# Redesigning a nanobody against a rhodanese domain

The target is a rhodanese domain-containing protein from the Terrabacteria group: MTRTVLFVCEHGAFRSRIAAAYFNAAAPKGWRALSAGRDPQAEVSARLEPLLTGTPAAEHLESDPPRGVAAVLSDRVIAIDCMLDGADLWVTEAQADQALRDEIAERTGELLRELGARHIRTPGPTSMPCL

The starting nanobody is: EVQLVESGGGLVQPGGSLRLSCAASGRTSSIEAMGWFRQAPGQEREFVALIAWRAGRTDYSDSAKGRFTISRDNAKNTVYLQMNSLKPEDTGVYFCAALVRGPRTYQYWGQGTQVTVSS

Structure prediction before any mutation:
């Protein structure tokens, strides 16, 4: 059964979609991400697609319009620059779009490593599957 | 570790104002945001206001919008909550919180300061 991380920002049109795209580009088996807005706007930000062009996340942008938090059942909720009950909070420092993208990507990488580490099943120096 | 000390609580009449302060000390370099939460007797702690420490972006609960203002003085490692047009429903213990960076959000809490709004 696939578990869902829900990334939430104010409007579901920019920050949360960046995070979801970077997550899904590297998601461990059994995990996926979706985005939502605390107060969703009608359309995705026009700045989003150009910002992600040429990155690993570009092919993982969601095609759906911004959705509300209640539209998604999730196993983990992360709110970005907005407060949401029951969510972990990420606070970004960057103000320019590229720096903001890179900050969110870095935080998403930290989360991915955390979720990957939870699958260590047996005590031992290394347990690496052959692929 | 971060230590937080609140001050400025008290008894005030409806329609009055109070200014809360919260001074942070210890390992303050890792603070990403500071904020205020409140708790009335028999209720869960609820969000009031948050300020991003470096960027200055703010967020408010619906009940605080238009009446409360969060601000910061980075040189003093202090956050303030200006509370105007106070109502009896604002009565509770107000806690300062500091969030630090990590794979999960960390929160440090002060001991709280009592705010009582009654006629």
């Amino acid at each position: 059964m696939t578990r869902t991380v829900l990334f939430v920002c104010e409007h579901g049109a920019f920050r949360s979609r960046i995070a979801a795209a970077y997550f899904n580009a590297a998601a461990p088996k059994g995990w996926r991400a979706l985005s939502a807005g605390r107060d969703p706007q009608a359309e995705v930000s026009a700045r989003l697609e150009p910002l992600l062009t040429g990155t690993p996340a570009a092919e993982h942008l969601e095609s759906d319009p911004p959705r509300g938090v209640a539209a998604v059942l999730s196993d983990r909720v992360i709110a970005i620059d907005c407060m949401l009950d029951g969510a972990d909070l990420w606070v970004t420092e960057a103000q320019a779009d590229q720096a903001l993208r890179d900050e969110i990507a870095e935080r998403t990488g930290e989360l991915l490593r955390e979720l990957g580490a939870r699958h260590i099943r047996t005590p031992g120096p290394t347990s690496m599957p052959c692929l | 570790e971060v230590q937080l000390v609140e001050s400025g609580g008290g008894l005030v009449q409806p329609g009055g104002s109070l200014r809360l302060s919260c001074a942070a000390s210890g390992r303050t370099s890792s603070i990403e945001a500071m904020g205020w939460f409140r708790q009335a007797p028999g209720q869960e702690r609820e969000f009031v206001a948050l300020i991003a420490w470096r960027a200055g972006r703010t967020d408010y609960s619906d009940s605080a919008k238009g009446r409360f203002t969060i601000s910061r003085d980075n040189a003093k490692n202090t956050v303030y909550l200006q509370m105007n047009s106070l109502k009896p429903e604002d009565t509770g213990v107000y806690f300062c919180a500091a969030l630090v960076r990590g794979p999960r959000t960390y929160q440090y809490w002060g001991q709280g300061t009592q705010v009582t709004v009654s006629s």

The site has a hydrophobic center, target M83 and L89, covered by binder F37, F47, L50 and L99. Around it, the binder's CDR2 loop pairs with target R38, D81 and E93, while CDR3 reaches a charged helix carrying target R107, E110 and E114.

Residues are numbered sequentially, not by an antibody scheme. Every structure and outcome here is computed rather than measured. Each mutant is built from and compared with the current lead, initially the starting nanobody.

## 1. What do A52Y and P103N do together?

Predicted affinity decreases sharply. Originally, binder A52 grazes target V91, and binder P103 grazes target R76 and E114. The mutant cannot be placed reliably, so its contacts offer no explanation. Tyrosine may be too bulky, but neither change is tested alone.

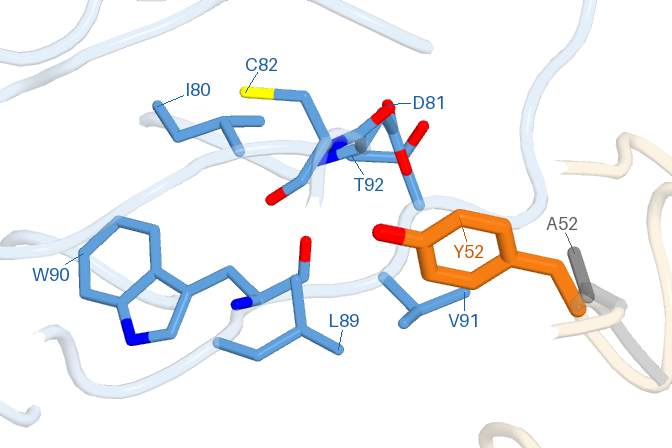
A52Y overlaid on the earlier pose near target L89, W90 and V91, with the old side chain gray, the new one orange and target residues blue. In every panel, a dashed line is a polar contact in that particular model; the text goes by what most predictions agree on, which may be fewer bonds.

## 2. How do R101N and T105E fare?

The pair is predicted to weaken binding. Binder R101 gives up salt bridges to target E106 and E110, and binder T105 loses its hydrogen bond to the target L89 backbone. Neither replacement finds a lasting partner, and the binder moves. Either loss could be responsible.

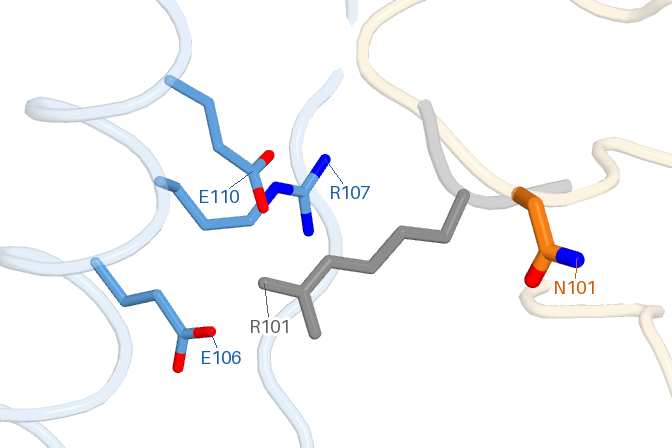
R101N beside target E106, R107 and E110.

## 3. What follows from A55G with D59S?

This mutant badly underperforms in silico, with no dependable binding pose. Binder A55 makes only faint contact, whereas binder D59 pairs with target R38 and hydrogen-bonds to the target M83 backbone. Losing that anchor is a plausible cause, although glycine could also loosen CDR2.

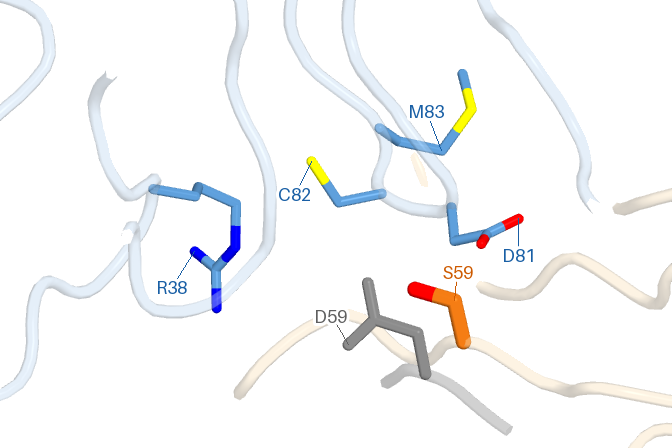
D59S near target R38, C82 and M83.

## 4. What happens with P103V?

Predicted affinity increases, and the mutant becomes the current lead. The proline only skims target R76 and E114, and valine has no persistent contact, so the benefit seems indirect, perhaps through a freer CDR3 backbone. As the binder resettles, its A55 meets target E93 and its R57 hydrogen-bonds to the target A94 backbone. Binder R101 leaves the like-charged target R107 but loses its bridge to target E110.

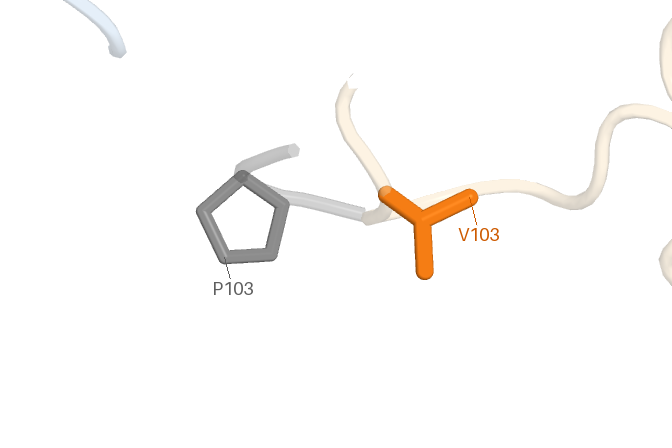
P103V, with the old binder overlaid on the new pose and no target residue near enough to draw.

## 5. Does E32Q matter?

Predicted affinity is essentially unchanged, and the change is not kept. Binder E32 loses its salt bridge to target R107, leaving glutamine in light contact with target V91, E93 and R107. The bridge apparently contributes little overall.

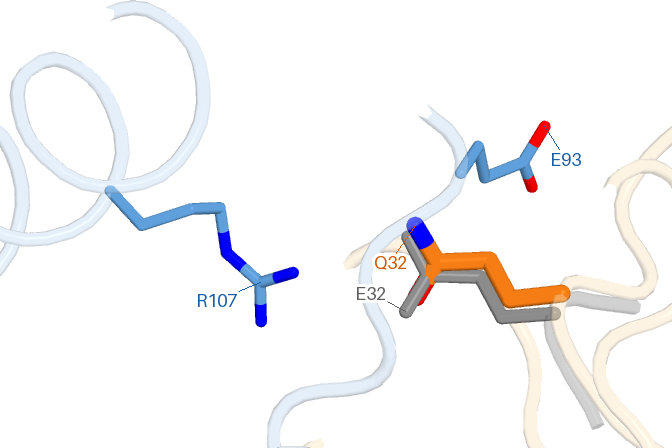
E32Q near target E93 and R107.

## 6. What about E32Q with L99F?

The combination is computed to be favorable, and both changes enter the current lead. Binder L99 rests against target L89, while phenylalanine spans both L89 and M83. Binder Q32 now lies against target V91. Since E32Q alone is neutral, the gain probably comes from the longer hydrophobic side chain, possibly in cooperation with glutamine.

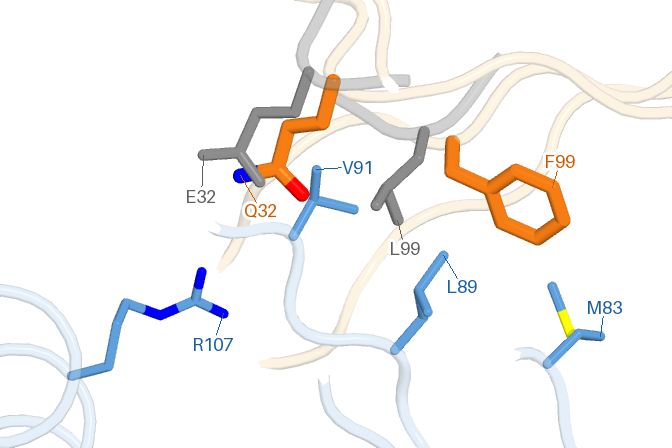
E32Q and L99F with target M83, L89, V91 and R107.

## 7. Where does R57N lead?

The mutant is expected to be a weaker binder. Although near the positive target R15, binder R57 forms a salt bridge with target D81 and hydrogen bonds with target T92. Asparagine merely brushes target Q95, suggesting that this position needs arginine's reach, charge or both.

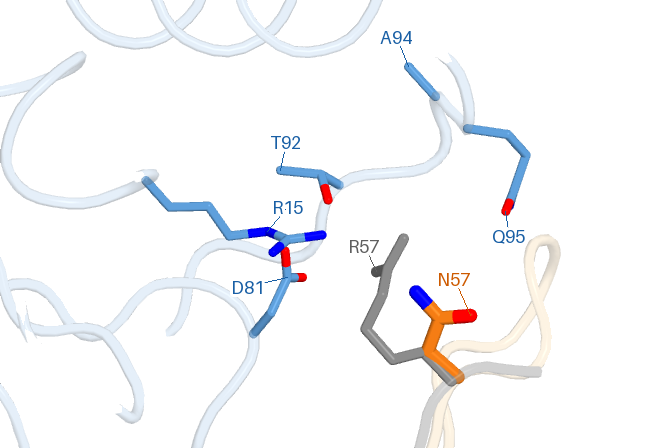
R57N among target R15, D81, T92 and Q95.

## 8. What is the effect of D59T and F99G?

They are predicted to weaken binding greatly. Threonine loses the aspartate's links to target R38, C82 and M83, while glycine has no side chain to cover target M83 and L89. The binder shifts position. A polar anchor and hydrophobic packing vanish together, so their costs cannot be separated.

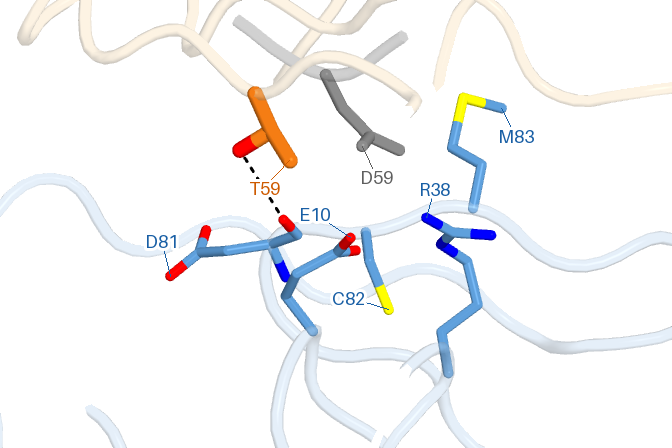
D59T near target E10, R38, C82 and M83.

## 9. How does R57G with R104L compare?

It is computed to be strongly unfavorable. Glycine abandons target D81 and T92. Binder R104 lies against target R76 and D88, but leucine meets target R121 instead, in an altered pose. Losing binder R57 probably hurts, as in mutant 7, though leucine's share is unresolved.

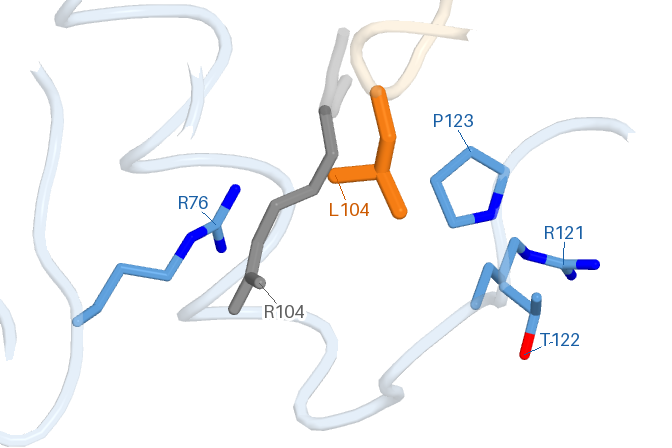
R104L near target R76 and R121, with the old binder overlaid on the new pose.

## 10. What do A55V and Y106I bring?

The mutant outperforms the current lead in silico and replaces it. Binder A55 only grazes target T92 and E93, whereas valine packs against E93, whose side chain has a nonpolar stem. Binder position 106 has no stable target contact before or after. The added packing may explain the gain, but an indirect effect of isoleucine remains possible.

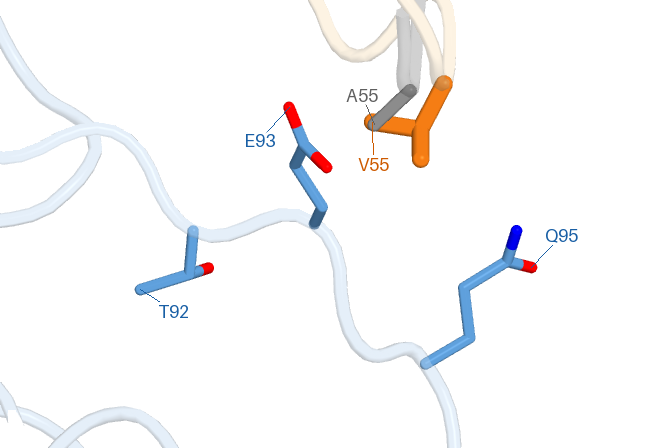
A55V beside target T92, E93 and Q95.

## 11. What does R104L do alone?

Predicted affinity decreases. In the current lead, binder R104 lies along target R76 and D88 and forms a salt bridge with target E114. Leucine loses the bridge and hardly reaches the other two. Arginine's contacts seem to outweigh any repulsion from target R76.

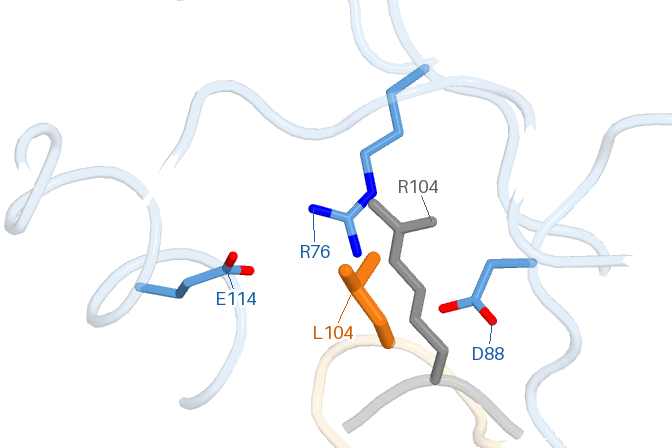
R104L with target R76, D88 and E114.

## 12. How do F99S and V103P perform?

The mutant is expected to be a much weaker binder. Serine loses phenylalanine's packing on target M83 and L89. Binder V103, by now resting against target E114, gives way to a proline whose backbone hydrogen-bonds to target R76. Both may contribute, since one strips the hydrophobic center and the other reverses the change in mutant 4.

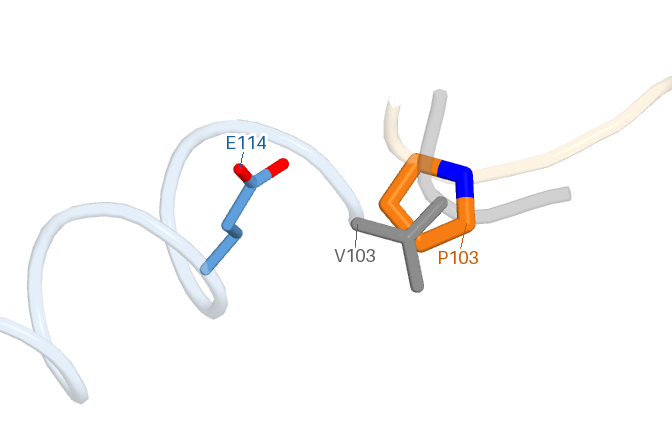
V103P beside target E114.

## 13. What comes of R104Q and T105V?

The pair is computed to be unfavorable. Glutamine keeps only glancing contacts and loses the bridge to target E114. Valine packs against target L89 but loses threonine's hydrogen bonds to target D88 and the L89 backbone. Similar shape may not replace polar chemistry, although neither change is isolated.

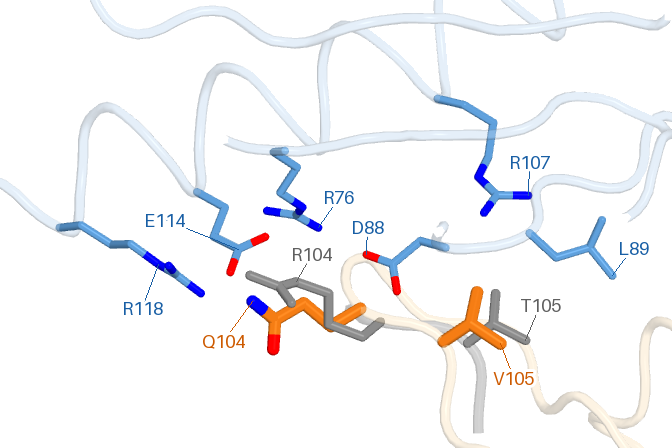
R104Q and T105V near target R76, D88, L89 and E114.

## 14. Does F99M alter the outcome?

Predicted affinity holds about level, and phenylalanine stays. Methionine packs on target L89 but not M83, and binder L50 loses contact with target L89. Meanwhile, binder Q32 and R57 gain hydrogen bonds to the target backbone. These may compensate, and an aromatic ring appears dispensable if the side chain remains long and hydrophobic.

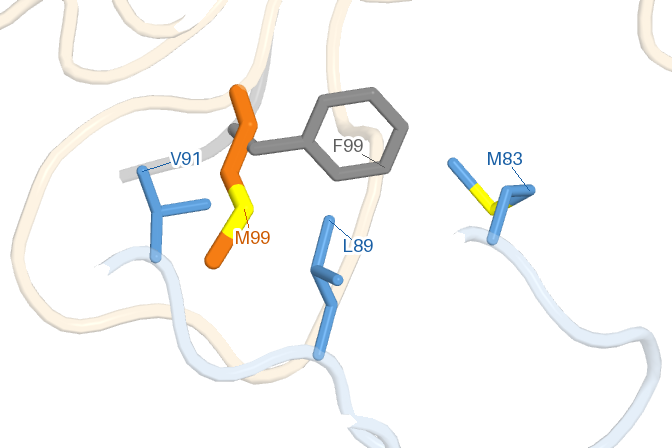
F99M with target M83, L89 and V91.

## 15. How does the interface respond to L50I?

The mutant underperforms in silico. Binder L50 touches target M83 and L89, while isoleucine keeps only M83. Packing also disappears between binder D59, F99 and R104 and target C82, M83 and D88, respectively. Mutant 14 tolerates losing the same L89 contact, so wider disruption from isoleucine's branching near the backbone is the likelier cause.

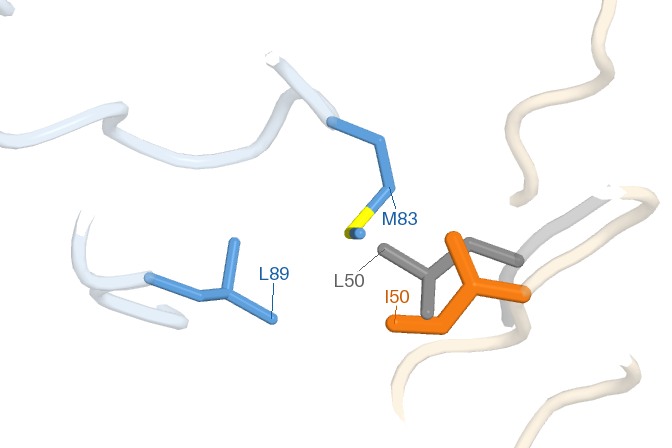
L50I beside target M83 and L89.

## 16. What results from R101T with R104V?

Predicted affinity decreases steeply. The binder's arginines surrender salt bridges to target E110 and E114. Threonine settles against target L89, while valine makes only marginal contact. New helix contacts from binder G102 and V103 apparently cannot make up for the lost charge pairing.

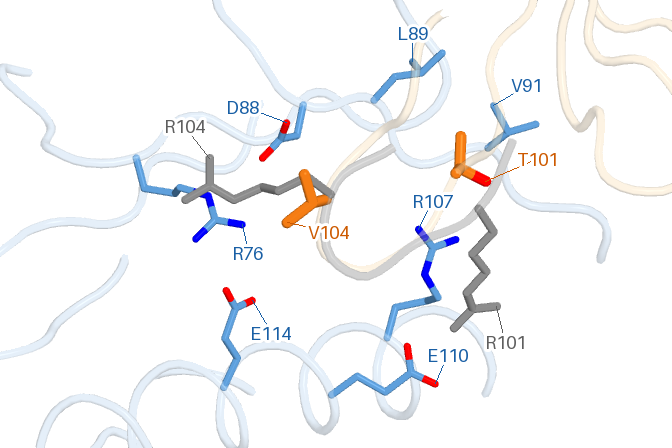
R101T and R104V near target R76, L89, E110 and E114.

## What this target wants

The best design is mutant 10, which carries E32Q, A55V, L99F, P103V and Y106I. It has a confidently modelled interface and is expected to be a much stronger binder than the starting nanobody.

Its sequence is: EVQLVESGGGLVQPGGSLRLSCAASGRTSSIQAMGWFRQAPGQEREFVALIAWRVGRTDYSDSAKGRFTISRDNAKNTVYLQMNSLKPEDTGVYFCAAFVRGVRTIQYWGQGTQVTVSS

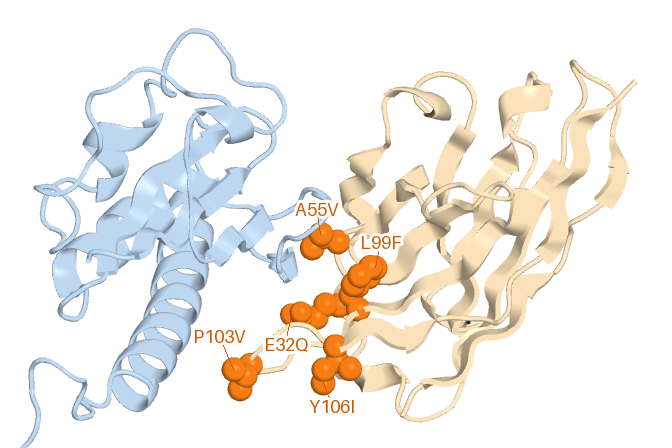
The final complex, with the target pale blue, the binder pale orange and side chains that differ from the start as orange spheres.

The predictions favor a hydrophobic cover over target M83 and L89: binder F37 and F47, leucine at 50, and phenylalanine or methionine at 99.

Around that center, they favor specific polar partners. Binder R54, R57 and D59 pair with target E93, D81 and R38, respectively, and binder R101 and R104 with target E110 and E114. Binder T105 hydrogen-bonds to the target strand at D88 and L89. Valine is preferred to proline at binder position 103, valine at 55 is supported only alongside I106, and position 32 needs no charge.

The predictions argue against small residues at binder position 99, isoleucine at 50, and shorter, neutral replacements for binder R57, D59, R101 or R104. Of these warnings, only those for positions 50, 57 and 104 rest on single changes.